# Tuning a nanobody against an iron-molybdenum cofactor biosynthesis protein

The starting design is a nanobody that rests mainly on its CDR2 and CDR3 loops. Its target is a dinitrogenase iron-molybdenum cofactor biosynthesis protein from Thermodesulfobacteriota, or possibly one domain of it.

Target: MTRKTIAVPSMHPGGLDAMRAGHFGHCDVFTLVSVENNEIKDITIVENPPHTQGGCIGPVNTLYSNGAHALIVGGIGMRPLMGFRQYGIDVYYGPQGETVREVVDLLLRGELELIGDHQVCGGGGRMM

Starting nanobody: QVQLQESGGGLVQPGGSLRLSCAASGSVSGISEMGWYRQVPGKERELVATIRLFGLEIFADSARGRFTISRGNAKNTVYLQMNNLKPEDTAVYYCWSHLPGRIFADTWGQGTQVTVSS

Computed backbone of the complex, before any changes:
């Protein structure tokens, strides 16, 4: 497996030991985890600062610009999901209660599934 | 399935230039990233450069400033322009592609030899 960048919405300060944010739109930061040959190689923390626009699209563009190949979320609205699909960024469903490291390890073992349309709530609404 | 076909490798003197081409065929819909890796015998394949759907380019440090990457008009062809070539650029260059939904599976060409020698 060549180098891939996996984005994980995270509670501050981010990093591999951080707890995940439950919903894509409500995170302090993104932890970007570089993986290669089924091993974590590097991390980068990208801020998700508050904006006046409540921006689902801003974070999508930010993750694309930072080279993300995949995103792991506990929840996401349809609008950002379609943005990730347009960029060719896979979106996986990750169960709650895991750290960034734990959920990335689940993905590397092939234990997470791509999020389906039925697992999406309307933009800014509740999950499922 | 996707097939990748490279061309443009060869022998060149230090300081010279080569242009590699890669054409994707088969089920090419949805290819989100294409590019080039290289391998020196006895070492792992390493990134050279990739380009994504909307023009985001990623370069290895060794390539930055000397190499450029571009897509053809049909978006299923990628080019690597290699300038100011050095002996350490000698390697087999592999075309590579990524499709969404297959984060763990890479698609590779058969490789083209680039040899930089006087």
């Amino acid at each position: 497996m060549t180098r891939k960048t996996i984005a994980v919405p995270s509670m501050h300060p981010g990093g591999l030991d951080a707890m995940r944010a439950g919903h894509f739109g409500h995170c302090d930061v993104f932890t970007l985890v570089s993986v290669e040959n089924n091993e974590i190689k590097d991390i980068t923390i990208v801020e998700n600062p508050p904006h006046t626009q409540g921006g689902c699209i801003g974070p999508v563009n930010t993750l694309y610009s930072n080279g993300a190949h995949a995103l792991i979320v506990g929840g996401i609205g349809m609008r950002p999901l379609m943005g990730f699909r347009q960029y060719g960024i896979d979106v996986y469903y990750g169960p709650q209660g895991e750290t960034v490291r734990e959920v990335v390890d689940l993905l590397l073992r092939g234990e997470l599934e791509l999020i389906g349309d039925h697992q999406v709530c309307g933009g800014g609404g509740r999950m499922m | 399935q996707v097939q990748l076909q490279e061309s443009g490798g060869g022998l060149v003197q230090p300081g010279g230039s080569l242009r590699l081409s890669c054409a994707a065929s088969g089920s090419v819909s949805g290819i989100s990233e294409m590019g080039w890796y290289r391998q020196v015998p006895g070492k792992e394949r390493e990134l050279v450069a990739t380009i994504r759907l909307f023009g985001l380019e990623i370069f290895a440090d060794s390539a930055r400033g000397r190499f450029t990457i571009s897509r053809g008009n049909a978006k299923n062809t990628v080019y690597l322009q290699m300038n100011n070539l050095k002996p350490e650029d000698t390697a087999v260059y592999y075309c590579w592609s990524h499709l969404p939904g297959r984060i763990f599976a890479d698609t590779w060409g058969q490789g083209t030899q680039v040899t930089v020698s006087s």

Numbering runs sequentially along each chain, without an antibody scheme. Every structure and binding effect described here is a computational prediction, not a measurement.

CDR2 lies against the target's helical residues Y64, Q86 and Y87 and its loop at G67 and A68. CDR3 forms backbone hydrogen bonds to the target's strand residues K4 and D90 and, with the framework, covers the target's N-terminus. Each step makes one or more swaps in the incumbent, the best design so far, and is judged against it.

## CDR1, CDR2 and the target's helices

Consider S32→T, which is predicted to worsen binding. The CDR1 serine only grazes the target's Y87 and G88. Threonine packs against G88, but the binder's F54 stops packing on target Y64, a loss that may outweigh the gain.

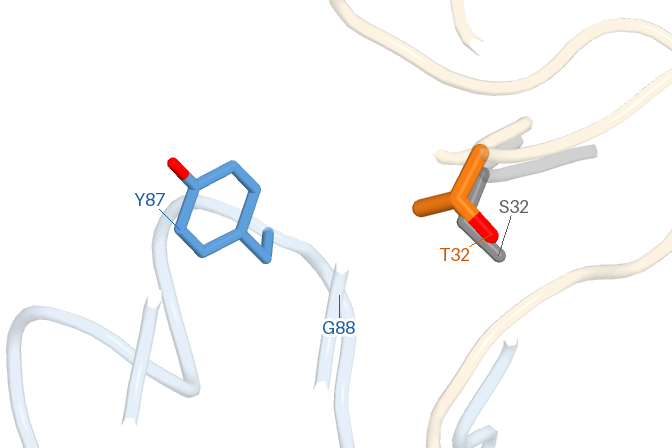
S32→T near target Y87 and G88, with the old side chain gray, the new one orange and target residues blue. These views use one predicted model apiece and draw its polar contacts as dashes; some don't hold up in repeat predictions, and the text doesn't count them.

F54→Y, G55→T, P100→V and G101→S together, set against the incumbent, give far weaker predicted binding. F54 packs on the target's Y64, Q86 and Y87 and hydrogen-bonds to Y64 through its backbone, whereas tyrosine only brushes Y64 and Q86. The other swapped positions keep their contacts. That makes position 54 a suspect, though the step does not isolate it.

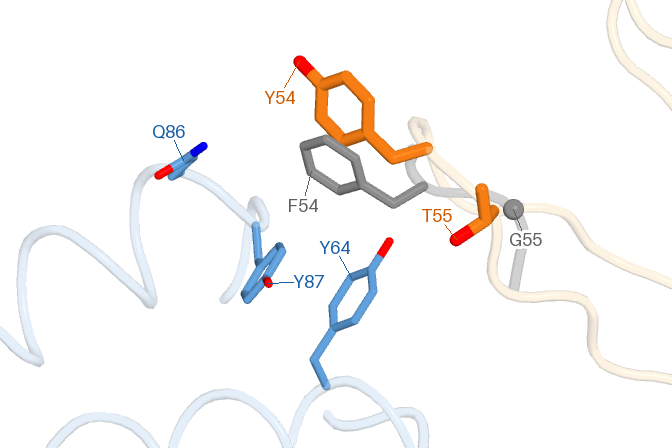
F54→Y and G55→T beside target Y64, Q86 and Y87.

Incorporating S32→R, F54→W, L56→E and G101→S is expected to reduce affinity sharply. No reliable pose emerges, so there are no new contacts to read. Glutamate may be a poor substitute for a leucine that packs on target Y64 and S65, but any of the swaps could contribute.

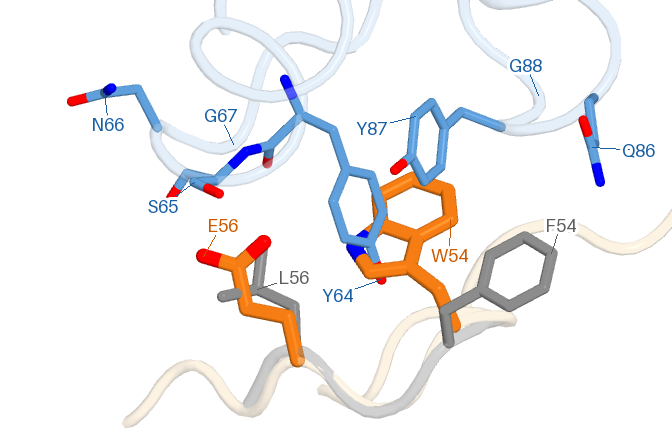
F54→W and L56→E overlaid on the earlier pose, near target Y64, S65 and Y87.

The model estimates that R52→I greatly diminishes binding. This CDR2 arginine packs on target Y64 and donates hydrogen bonds to the backbone of G67 and A68, which isoleucine's side chain cannot do. The pose shifts: isoleucine lands on target Y87 and G88, and the binder's E33 and F54 lose their hydrogen bonds. Arginine probably holds the loop in register.

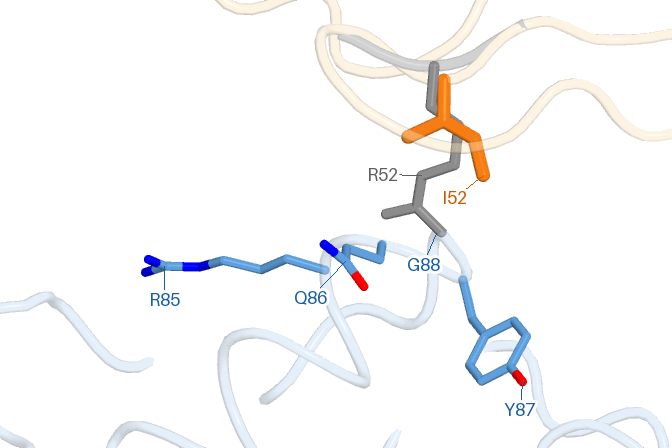
R52→I near target Y87 and G88, with the old binder overlaid on the new pose.

With S32→A, the binder is predicted to grip about as well as before. Alanine packs on target G88, while the binder's H98 and D106 lose some contact with target K4 and T2. Reaching G88 seems insufficient by itself, and the incumbent stays.

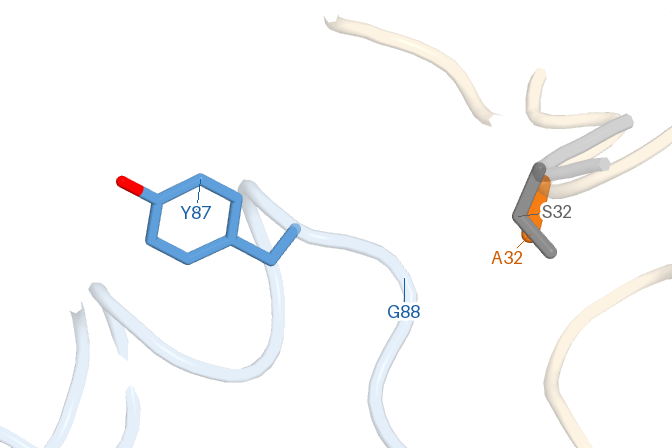
S32→A next to target Y87 and G88.

## CDR3, CDR2 and the loop at target G88

Consider P100→A, which is predicted to improve binding. Both residues pack on target G88, so the contacts do not explain the gain. Removing proline's ring may let CDR3 settle more comfortably. This design becomes the incumbent.

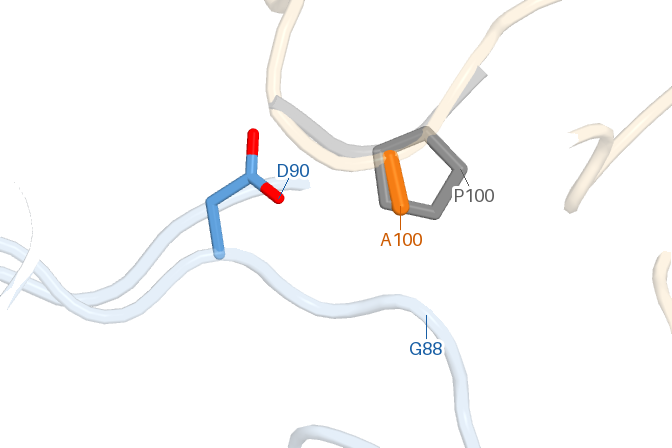
P100→A near target G88 and D90.

H98→R, compared with the new incumbent, is predicted to bind far more weakly. Both side chains pack on target K4 and H69, but arginine trades histidine's hydrogen bond to K4 for one to the G88 backbone. The binder's A100 also comes off G88, and its L56 off target S65. In this setting, the longer side chain may unsettle the surrounding loops.

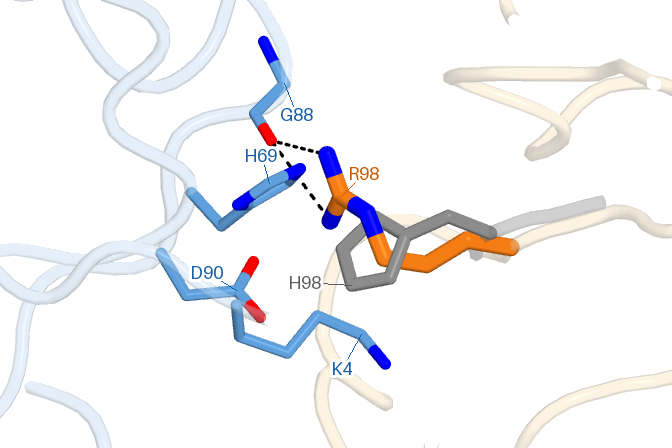
H98→R among target K4, H69, G88 and D90.

Incorporating F54→L is expected to reduce affinity. Leucine keeps the backbone hydrogen bond to target Y64 and the packing on Y64 and Y87, so the contacts offer no clear reason.

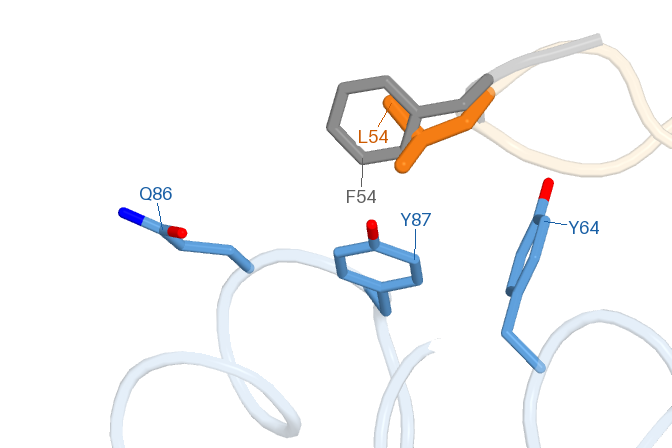
F54→L beside target Y64, Q86 and Y87.

The model estimates that S32→V, F54→G, H98→R and I103→L together boost binding, and all are carried into the new incumbent. Glycine gives up phenylalanine's packing, but the binder's L53 and G55 gain backbone hydrogen bonds to target Y64, and L53 packs on Y87. Glycine's flexibility may permit this arrangement.

L103 keeps isoleucine's contacts with target K4 and Y92 and adds H69 and A70. V32 rests on target G88, and R98 again bonds to its backbone. Some contacts go, including the binder's E33 bond to target H69. No single swap can take the credit, and since H98→R does badly alone, its effect appears to depend on its companions.

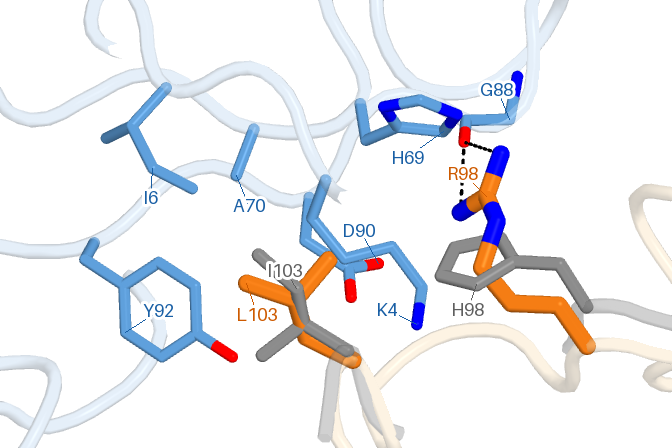
I103→L and H98→R among target K4, H69, A70, G88 and Y92.

## The target's N-terminus and strands

With F104→M, the predicted grip is about the same, and the incumbent stays. The CDR3 phenylalanine packs on target M1, K4, V35, L107 and L108, while methionine keeps only M1 and L108. The ring's extra contacts apparently add little.

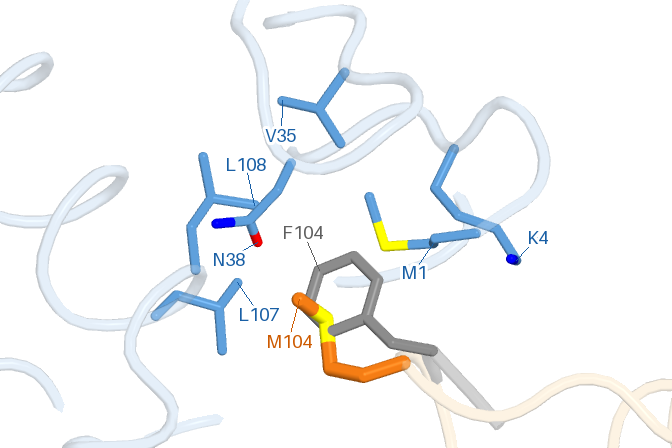
F104→M near target M1, K4, V35, L107 and L108.

Consider E33→K, R52→K, R102→E and D106→P, which together are predicted to worsen binding severely. The model finds no convincing pose. E33 and R102 make little contact in the incumbent, but R52 bonds to the target's backbone, and D106 bonds to target T2 and forms a salt bridge with K4. Lysine lacks arginine's spread of hydrogen-bond donors and proline has no charge, so these are plausible but unproven causes.

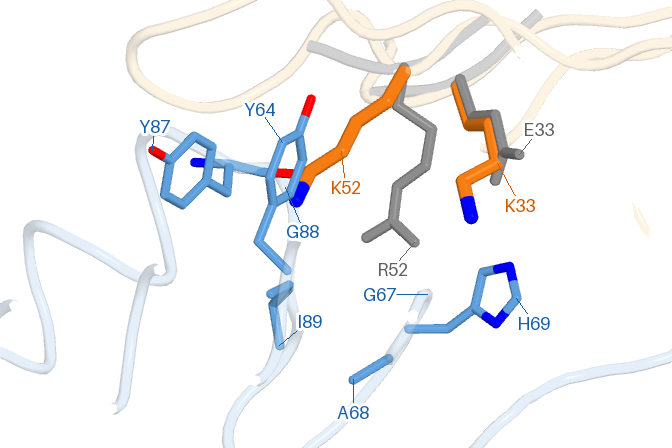
R52→K and E33→K overlaid on the earlier pose, near target Y64, G67, A68 and H69.

L99→Y is predicted to be about equivalent to the incumbent and is not kept. Either side chain only skims target D90, so this CDR3 position probably has little to do with recognition.

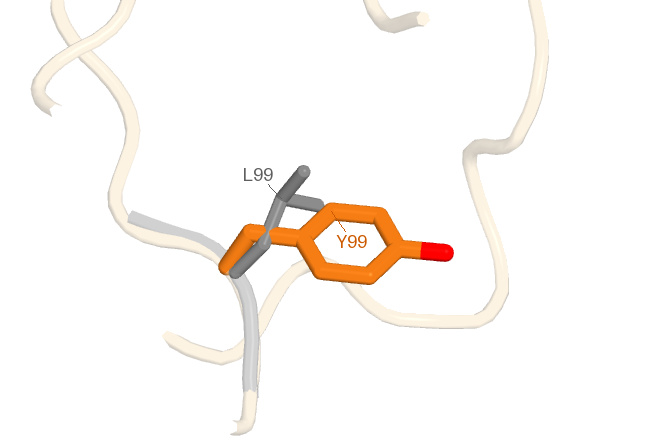
L99→Y, with no target residue close enough to draw.

## Around target Y64, H69 and K4

Incorporating G54→P is expected to reduce affinity. Glycine makes only slight contact with target Y64 and Y87, and proline makes none consistently. More telling, the binder's G55 and L56 lose their backbone hydrogen bonds to Y64. Proline's ring probably restricts the turn that positions them.

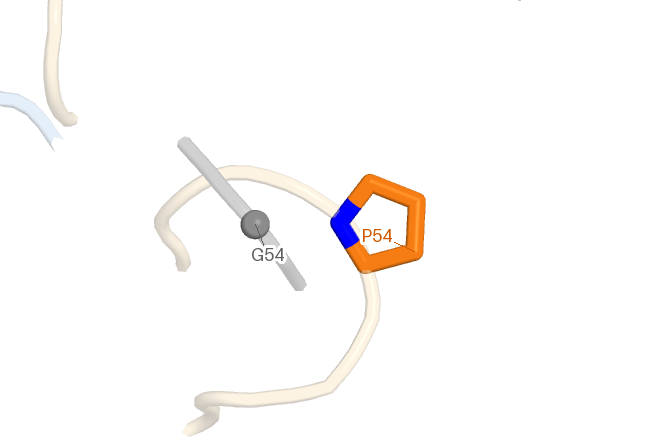
G54→P with the old binder overlaid on the new pose and no target residue close enough to draw.

The model estimates that R98→F diminishes binding. Phenylalanine still packs on target K4 and H69 but cannot hydrogen-bond to the G88 backbone, and the return of the binder's E33 bond to H69 does not make up the difference. Arginine's bond seems useful in this incumbent, although it is not enough when H98→R is made alone.

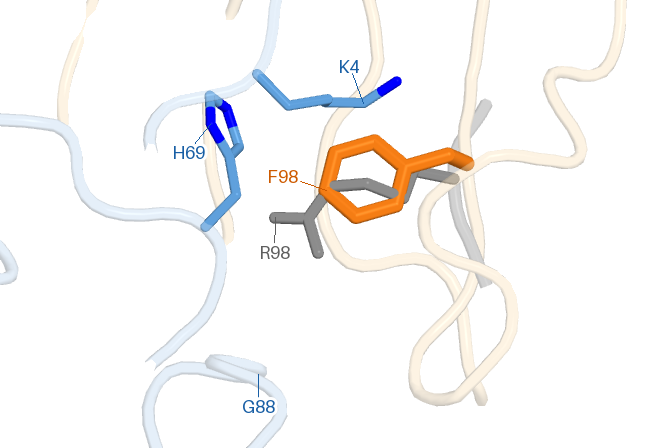
R98→F beside target K4, H69 and G88.

With F104→R, the binder is predicted to grip about the same, so phenylalanine stays. Like methionine, arginine keeps only target M1 and L108, and the binder's L103 picks up target L107. Tolerance of a charge suggests a partly exposed site, where arginine's long stem can supply the packing.

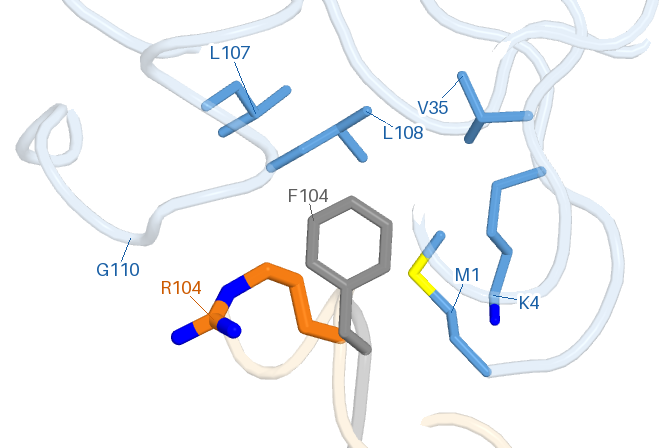
F104→R near target M1, V35, L107 and L108.

Consider L53→W, which is predicted to worsen binding. Leucine packs on target Y87 and bonds to Y64 through its backbone, while tryptophan makes no lasting contact. The binder's R52 gains contacts with target G67 and H69, but the large ring probably does not fit where leucine sits.

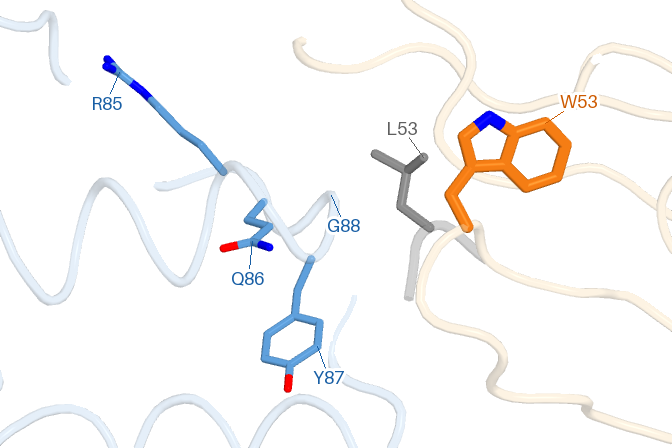
L53→W near target R85, Q86, Y87 and G88.

A100→V, L103→Q, F104→L and D106→W, set against the incumbent, give far weaker predicted binding and no trustworthy pose. Glutamine brings a polar group to the site where leucine packs on target A70 and Y92, and tryptophan removes the salt bridge to target K4. Either could matter, but the swaps cannot be separated.

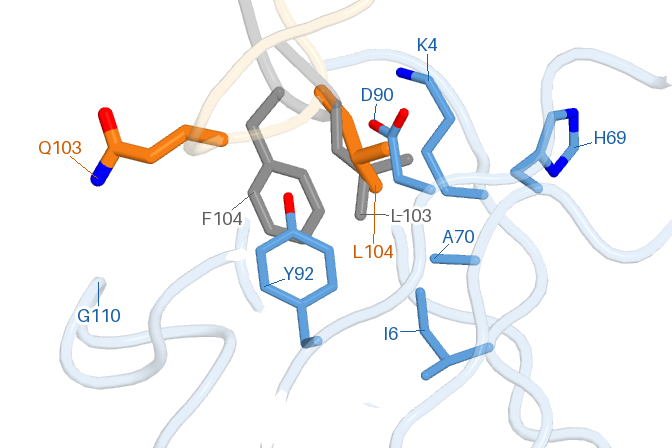
L103→Q and F104→L overlaid on the earlier pose, near target K4, H69, A70 and Y92.

## What the target wants from a binder

The best design overall carries S32→V, F54→G, H98→R, P100→A and I103→L. It is predicted to bind far better than the start, with a confidently modelled interface.

Final nanobody: QVQLQESGGGLVQPGGSLRLSCAASGSVSGIVEMGWYRQVPGKERELVATIRLGGLEIFADSARGRFTISRGNAKNTVYLQMNNLKPEDTAVYYCWSRLAGRLFADTWGQGTQVTVSS

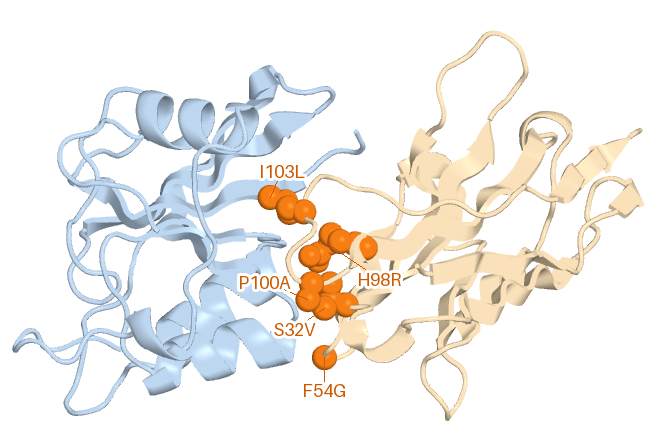
The final complex, with the target pale blue, the binder pale orange and the side chains changed from the start as orange spheres.

In CDR2, the predictions favor arginine at 52, bonded to the backbone of target G67 and A68, and leucine at 53 against target Y87. With glycine at 54, the backbone at 53, 55 and 56 can hydrogen-bond to target Y64.

In CDR3, they favor alanine over proline at 100, and arginine at 98 only alongside its companion swaps. The best design also has backbone bonds from G101 to target D90 and from L103 to target K4, a hydrophobic side chain at 103, and an acidic D106 facing target T2 and K4. These features are never tested singly, so their importance is less certain. Positions 99 and 104 tolerate the single swaps tried.

The predictions argue against a hydrophobic replacement for R52, tryptophan at 53, proline at 54 and phenylalanine at 98. Above all, they favor preserving the hydrogen bonds that position both loops over simply adding side-chain bulk.